# Mutations in a minibinder against a Geodermatophilus DUF6318 domain-containing protein

Target sequence: MGRAARTAAALVVATAALAGCSEAEPASETLPSTSAQAAPTTEALPPLGPADFPMPPEARQKTPAGAVEFTRYYMALGNHIATGPLDPEPLLELSNGCNTCQMVVDSYAADRTAGYMYGPSTYTFAESGPAMIEGDTAAVGFIYAESALTVYRPNGEVVQERSAAATGTLQSGAQLTWDAERVTWLVQILTVG

Starting binder sequence: MVDVEKMLKRLREHREEILSSPFLRHLQLKLFVVAIEESKDDPELYEKLKKEYEEFKRAIEER

Co-folded model of the target and the binder:
């Protein structure tokens, strides 16, 4: 569960009175559900994704919005892995027969084995209209861009032949299939540009 | 370790898709570089990989 929003408030806690938090926790808006929200159900499911970048509950819904959120998470996960220790196995685990996914995984694994390090990188993701679901599959269109990526040896030298220029905006798409056992989408086809 | 047989098979089966995508071209180039480095002690594999790598780079330049 990555509730970044929650951590933002923590900076104040140390000082004060404490609790500025709100005892009024109203927040305990108790779940009674009177709200009948579906989101809380994911707390009963085994988590997916790396512990430091878990899949959000919105991505685990078999709906058009869930398909978009899963695809957004998948692309974000790729960037998260690139800026960390290059452990790409989660990208493969959330795919099923996806050539592009396999090539991304293989490239990260090769760079990890070689000891290469990536400089800072950013990306953008914008959905292109609503996802379309048919049975257990979904089609998601999106526009994707990555900043330039500089690759370094462990000693700090730039490895020019492995570095990349910014991609510019890339019209992209994903075909997903639903895995009812794990309660998640999986990437079956990924087209980036 | 790059699985060279699998990599080359994928490149053959998805050649136009890979060459048409700046994203996939970059990934394929990265795989070649590591695979060549890993093959330094196998002269036949090394030469085969260098040949495939140069051909792939040439194909990129022709687009």
């Amino acid at each position: 569960m990555g509730r970044a929003a929650r951590t933002a408030a923590a900076l104040v806690v140390a000082t004060a009175a404490l609790a500025g938090c709100s005892e009024a926790e109203p927040a305990s808006e108790t779940l009674p559900s009177t709200s009948a929200q579906a989101a809380p159900t994911t707390e009963a499911l085994p988590p997916l994704g790396p512990a430091d970048f878990p899949m959000p509950p919105e991505a685990r819904q078999k709906t058009p919005a869930g398909a978009v959120e899963f695809t957004r998470y998948y692309m974000a996960l790729g960037n998260h892995i690139a800026t960390g220790p290059l452990d790409p196995e989660p990208l493969l685990e959330l795919s099923n027969g996806c050539n592009t996914c396999q090539m991304v995984v293989d490239s990260y694994a090769a760079d990890r084995t070689a000891g290469y390090m990536y400089g800072p990188s950013t990306y953008t993701f914008a959905e292109s209209g609503p996802a379309m679901i048919e049975g257990d599959t979904a089609a998601v269109g999106f526009i994707y861009a990555e900043s330039a990526l500089t690759v370094y040896r462990p000693n700090g030298e730039v490895v020019q032949e492995r570095s990349a220029a910014a991609t510019g905006t890339l019209q992209s798409g994903a075909q997903l299939t639903w895995d009812a056992e794990r309660v998640t989408w999986l990437v079956q086809i990924l087209t980036v540009g | 370790m790059v699985d060279v047989e699998k990599m080359l098979k994928r490149l053959r089966e998805h050649r136009e898709e890979i060459l048409s995508s700046p994203f996939l071209r970059h990934l394929q180039l990265k795989l070649f570089v590591v695979a060549i480095e890993e093959s330094k002690d196998d002269p036949e594999l090394y030469e085969k990989l260098k040949k495939e790598y140069e051909e792939f780079k040439r194909a990129i330049e022709e687009r």

The 63-residue binder began with its first two helices against a helical stretch of the target that includes Asn99, Met103, Val104, Asp106 and Asp111. It also reached target Val192, on a strand, as well as Arg162 and Ala164. All structures and binding outcomes here were predicted, not measured. Each trial started from the parent, the best design up to that point.

Trial 1. With Lys30Leu and Val34Ala in helix 2, computed binding went down. Binder Lys30 had formed a salt bridge with target Asp111, hydrogen-bonded to Tyr118 and lain against Arg162, while binder Val34 covered target Ala110. Leucine cannot make those polar bonds, a plausible cost, but the variant could not be placed reliably and neither mutation was isolated.

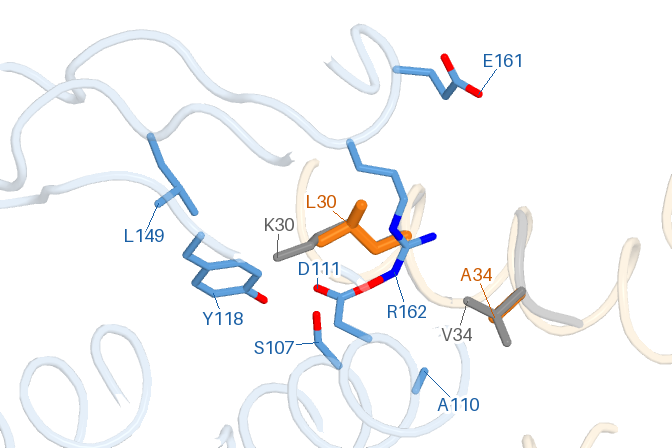
Lys30Leu and Val34Ala overlaid on the parent's pose, with old side chains gray, new ones orange, and target residues including Ala110, Asp111, Tyr118 and Arg162 blue. These views use one predicted model apiece and draw its polar contacts as dashes; only those that persist from model to model count as bonds in the text.

Trial 2. Leu27Ala and Glu38Ala, both in helix 2, were inferior by the score. Binder Leu27 had rested on target Met103 and Val104, whereas binder Glu38 only grazed target Thr113. Stripping cover from the hydrophobic pair seemed the likelier cause, although no dependable pose emerged to confirm it.

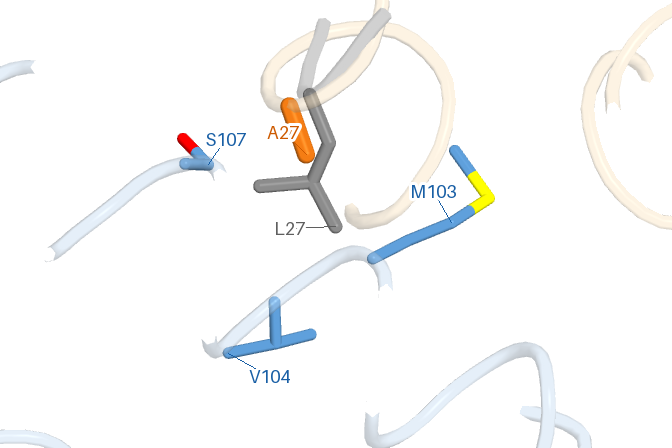
Leu27Ala beside target Met103, Val104 and Ser107.

Trial 3. Lys6Thr in helix 1 and Leu31Trp in helix 2 lowered computed binding. Binder Lys6 had scarcely reached target Gln102, and binder Leu31 had sat against target Asp106. Tryptophan may have been too bulky so close to the target helix, but the variant's placement was uncertain and the two effects could not be separated.

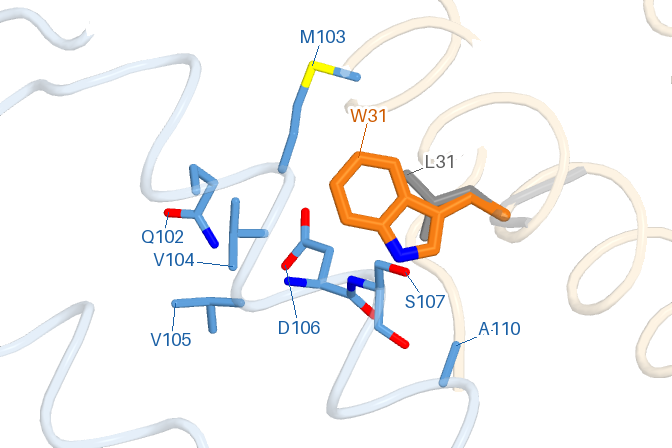
Leu31Trp overlaid on the parent's pose, near target Met103, Asp106, Ser107 and Ala110.

Trial 4. Val34Ala and Glu37Ser in helix 2 left the score about level. Alanine kept only a light touch on target Ala110 and Arg162, and serine gave up the glutamate's faint contact with target Tyr116. Neither original side chain appeared essential, which pointed to Lys30Leu as the more costly part of trial 1. The parent was retained.

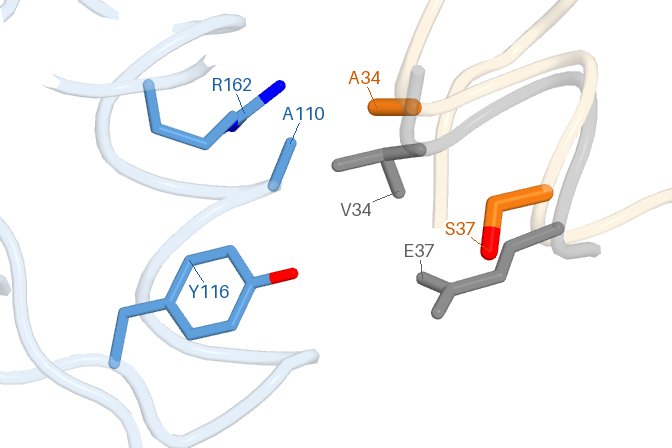
Val34Ala and Glu37Ser with target Ala110, Tyr116 and Arg162.

Trial 5. Met1Arg, at the binder's N-terminus, made no real difference to computed binding and was not kept. Both side chains merely brushed target Thr113, so the added charge found no partner. Binder Lys30 lost its contact with target Arg162 without an evident penalty.

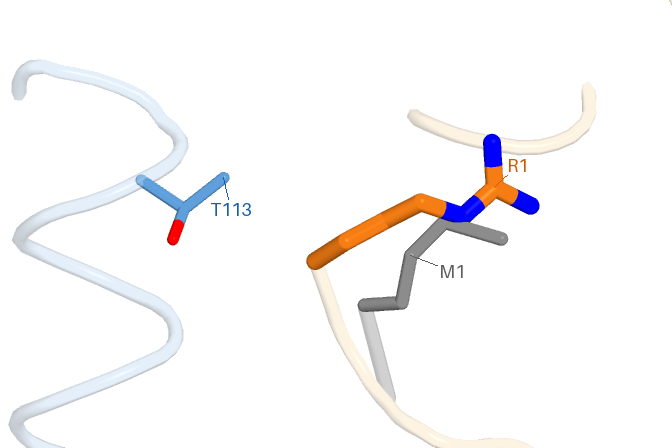
Met1Arg near target Thr113.

Trial 6. His26Arg and Leu27Ile in helix 2 were far superior by the score, and both entered the parent. Like the histidine, binder Arg26 lay against target Ala164, but its longer, positively charged side chain also formed a salt bridge with Glu146 on a target strand. Binder Ile27 preserved the leucine's contacts with target Met103 and Val104. The new charge pair was the most visible explanation, though a better fit of the branched isoleucine could also have contributed.

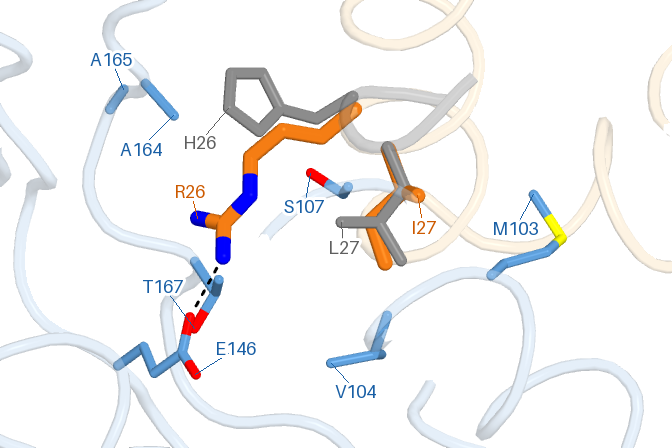
His26Arg and Leu27Ile among target Met103, Val104, Glu146 and Ala164.

Trial 7. After Leu31Val in helix 2, computed binding was essentially unchanged. Leucine had contacted target Asp106 and Ser107, while the shorter valine reached only Ser107. Binder Lys30 gained a backbone hydrogen bond with target Arg162. A smaller aliphatic residue was evidently tolerated, but the parent kept Leu31.

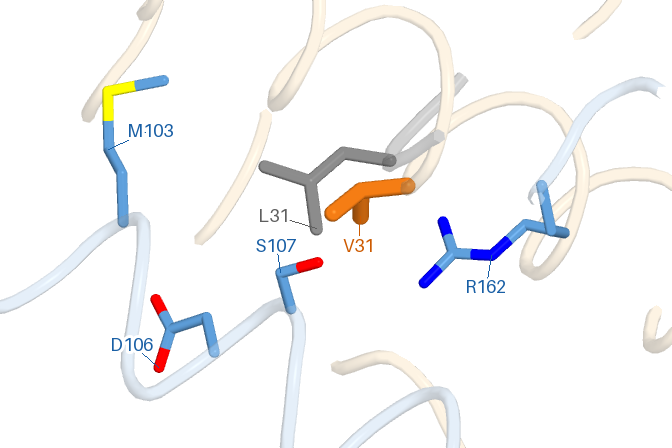
Leu31Val with target Met103, Asp106, Ser107 and Arg162.

Trial 8. Lys30Met in helix 2 sent computed binding down sharply. Methionine leaned on target Arg162, and binder Val33 picked up target Glu161, but the salt bridge to target Asp111 and the hydrogen bond to Tyr118 disappeared. Methionine is roughly as long as lysine and lacks its charged tip, so the result suggested that nonpolar contact could not replace polar bonding here.

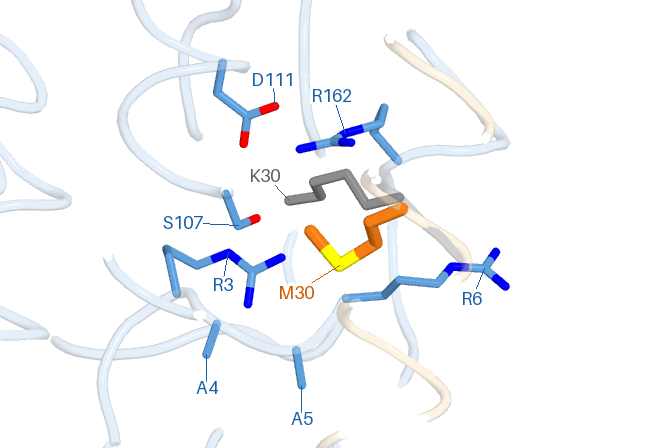
Lys30Met with target residues including Ser107, Asp111 and Arg162.

Trial 9. The helix 2 mutation Leu31Glu was inferior by the score. Glutamate stayed against target Ser107 but lost the leucine's contact with Asp106, perhaps because the two carboxylates repelled each other. Binder Lys6 and Arg10 both formed salt bridges with target Asp106, while Arg10 gave up its hydrogen bond to target Asn99 and its contact with Gln102. The new charge pairs did not make up the deficit.

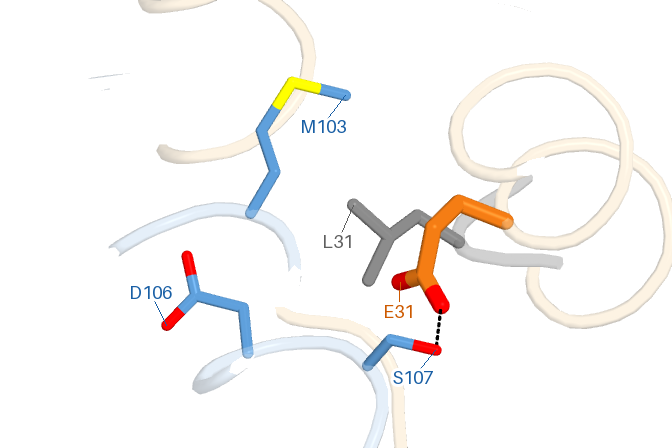
Leu31Glu beside target Met103, Asp106 and Ser107.

Trial 10. With Lys6Arg in helix 1 and Lys30Ser in helix 2, computed binding went up, and the pair was carried forward. Binder Lys6 had lacked a stable partner, whereas Arg6 formed a salt bridge with target Asp106. Binder Arg10 joined it there, again losing its bond to target Asn99 and contact with Gln102. Serine exchanged the lysine's bonds to target Asp111 and Tyr118 for a hydrogen bond and close contact with Arg162, and binder Val33 met target Glu161. Unlike methionine, serine still offered a polar group, which may have made the exchange affordable. Neither mutation could be credited alone.

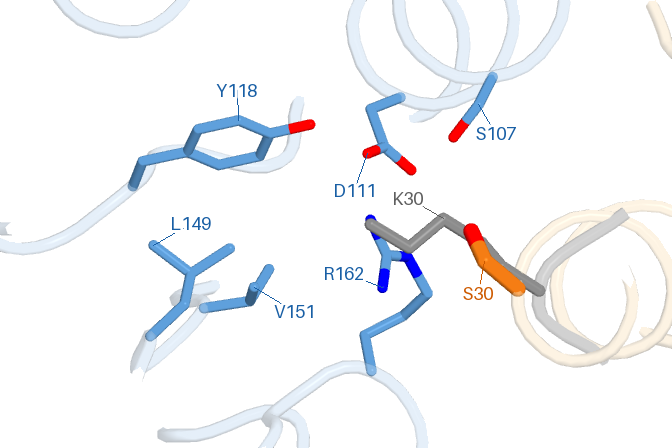
Lys30Ser among target Ser107, Asp111, Tyr118 and Arg162.

Trial 11. Gln28Met and Ser30Gln in helix 2 gave a design inferior by the score. Binder Met28 made fuller contact with target Met103 than glutamine had, while binder Gln30 stayed against target Arg162 without the serine's hydrogen bond. Binder Arg10 moved from target Asp106 back to Asn99. If the lost bond at position 30 was responsible, the reach of the side chain mattered as well as its polarity.

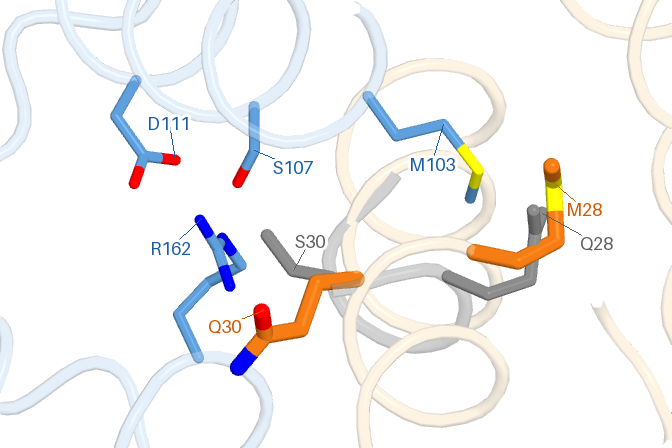
Gln28Met and Ser30Gln with target Met103, Ser107, Asp111 and Arg162.

Trial 12. Ser21Asp, in the loop before helix 2, was far inferior by the score. Serine had hydrogen-bonded to the backbone of target Val192, but aspartate only skimmed Thr191, Val192 and Gly193. A hydroxyl can donate a hydrogen bond and a carboxylate cannot, so the mutation probably removed an anchor while bringing an unpaired charge to the interface.

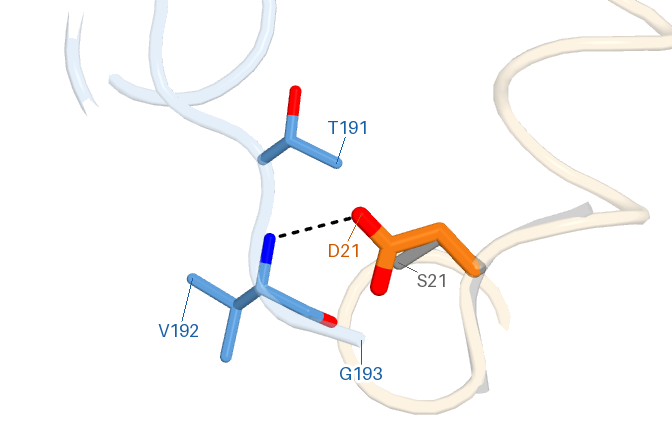
Ser21Asp beside target Thr191, Val192 and Gly193.

Trial 13. Val34Thr in helix 2 reduced computed binding. Threonine kept the valine's contact with target Ala110 and even added a hydrogen bond to Arg162, so the contacts did not explain the decline. Since alanine had been tolerated in trial 4, a preference for nonpolar residues was one possibility.

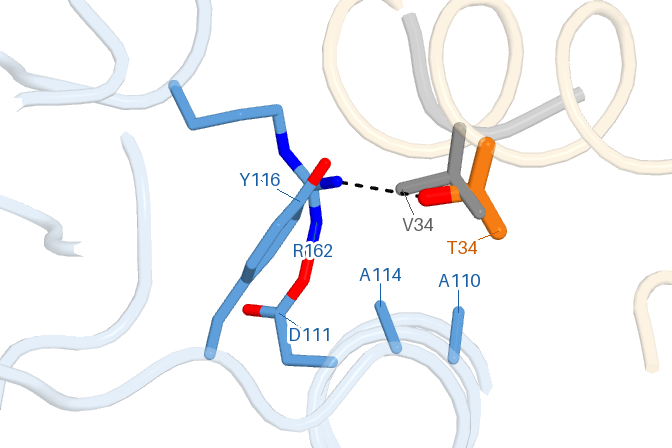
Val34Thr among target Ala110, Ala114, Tyr116 and Arg162.

Trial 14. With Arg26Gln in helix 2, computed binding fell steeply. In this parent's model, the arginine hydrogen-bonded to the backbone of target Ala165, whereas glutamine made only glancing contact with Ser163. Although arginine's partner varied between models, its length and charged end seemed important, supporting a role for it in trial 6.

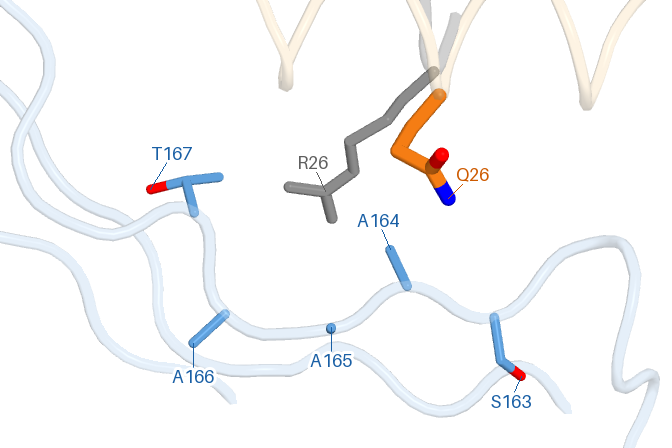
Arg26Gln along target Ser163 to Thr167.

Trial 15. Phe23Leu, near the start of helix 2, proved far inferior by the score. The phenyl ring had spanned Val104 on the target helix and Val192 on the target strand, while leucine touched only Val192. Hydrophobicity alone was apparently insufficient without the ring's size and flat shape.

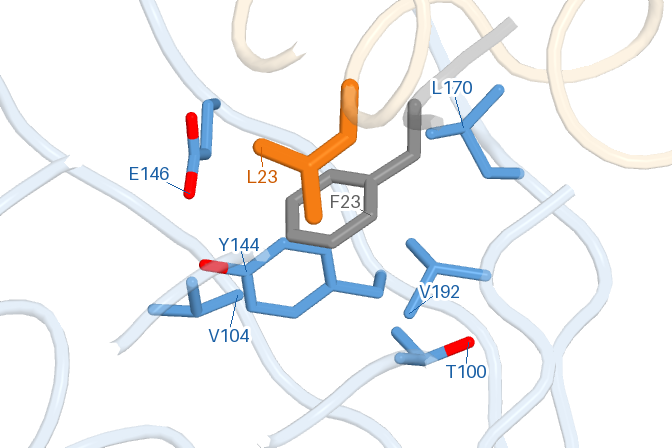
Phe23Leu among target Val104, Tyr144, Leu170 and Val192.

Trial 16. Arg10Phe in helix 1 raised computed binding and became part of the parent. The ring kept contact with target Asn99 and Met103 but gave up the salt bridge to Asp106. An aromatic face plausibly suited the methionine better, though other contacts changed too. Binder Arg6 reached target Gln102, binder Pro22 met target Thr167, and binder Arg26 regained its salt bridge with target Glu146. Binder His14, Ser30 and Val33 lost packing against target Asn99, Arg162 and Glu161, respectively.

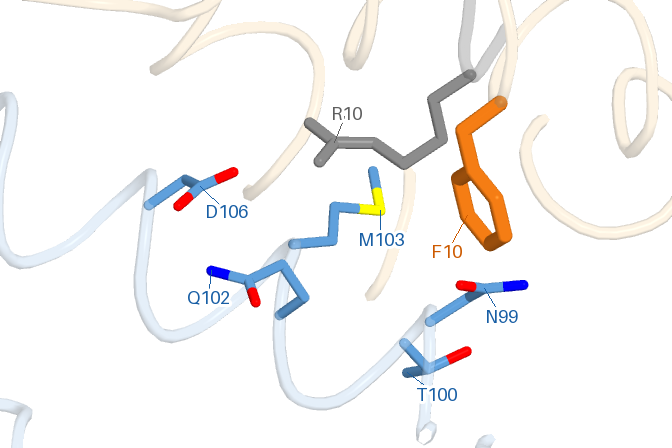
Arg10Phe with target Asn99, Thr100, Met103 and Asp106.

Trial 17. Gln28Met in helix 2, this time alone, was superior by the score and was adopted. Glutamine had hardly touched target Met103, and methionine had no persistent target contact, so direct interactions did not account for the gain. The effect may have been indirect: binder Arg6 gained target Met103 and binder Phe10 gained target Thr100, while binder Ile18 left Met103 and binder Ser30 lost a hydrogen bond to target Ser107. The result cast suspicion on Ser30Gln in trial 11, although the parents differed.

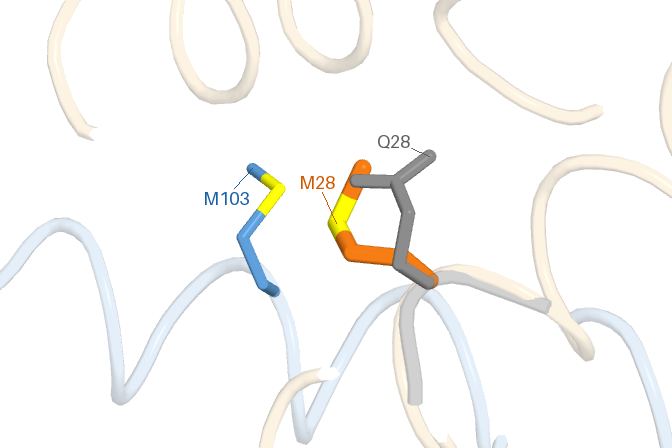
Gln28Met near target Met103.

Trial 18. Arg6Lys and Phe10Arg restored the starting residues in helix 1, and computed binding went down. Lysine lost the arginine's salt bridge to target Asp106 and its contacts with Gln102 and Met103. Binder Arg10 hydrogen-bonded to target Asn99 and lay against Gln102 and Met103, but lacked the ring's contact with Thr100. The binder also shifted: its His14, Ile18 and Phe23 gained contacts on the target helix, while its Pro22 left target Thr167 and Leu170 and its Phe23 left target Tyr144. This suggested that the helix 1 pair influenced how helix 2 was seated.

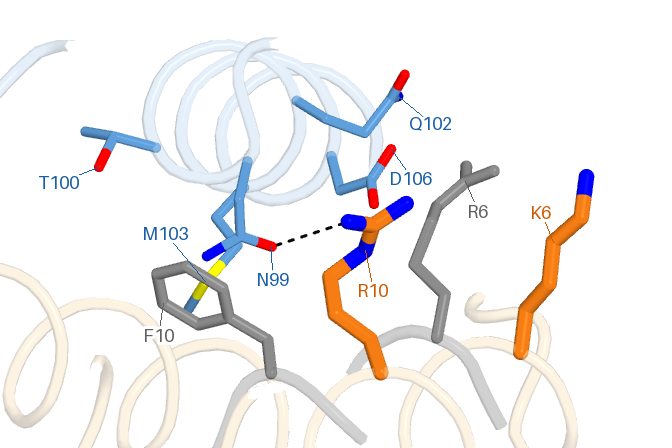
Arg6Lys and Phe10Arg with target Asn99, Gln102, Met103 and Asp106.

The best design overall came from trial 17 and carried Lys6Arg, Arg10Phe, His26Arg, Leu27Ile, Gln28Met and Lys30Ser. It was far superior to the starting binder by the score, and its interface was predicted with confidence.

Final binder sequence: MVDVERMLKFLREHREEILSSPFLRRIMLSLFVVAIEESKDDPELYEKLKKEYEEFKRAIEER

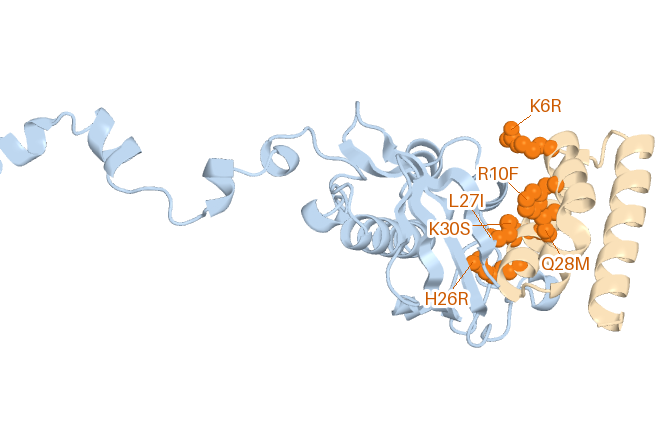
The final complex, with the target pale blue, the binder pale orange and side chains that differ from the start shown as orange spheres.

The predictions favored a hydrophobic center over target Met103, Val104 and Val192. On the binder, that meant aromatic rings at positions 10 and 23, a branched aliphatic residue at 27, and leucine or valine alongside at 31. Around this center they favored well-placed polar groups: serine at 21 for the backbone of target Val192, arginine at 26 for target Glu146 and the nearby loop, and arginine at 6 for target Asp106, though that last choice was only tested in pairs. Binder position 30 did best with a residue able to bond to target Asp111 or Arg162, as lysine and serine did. Methionine at 28 helped without a clear contact, while binder positions 1 and 37 tolerated the changes tried.

The largest predicted losses, and so the changes most worth avoiding, came from aspartate at binder position 21, leucine at 23, glutamine at 26 and methionine at 30. The predictions also disfavored glutamate at 31, beside target Asp106, and threonine at 34.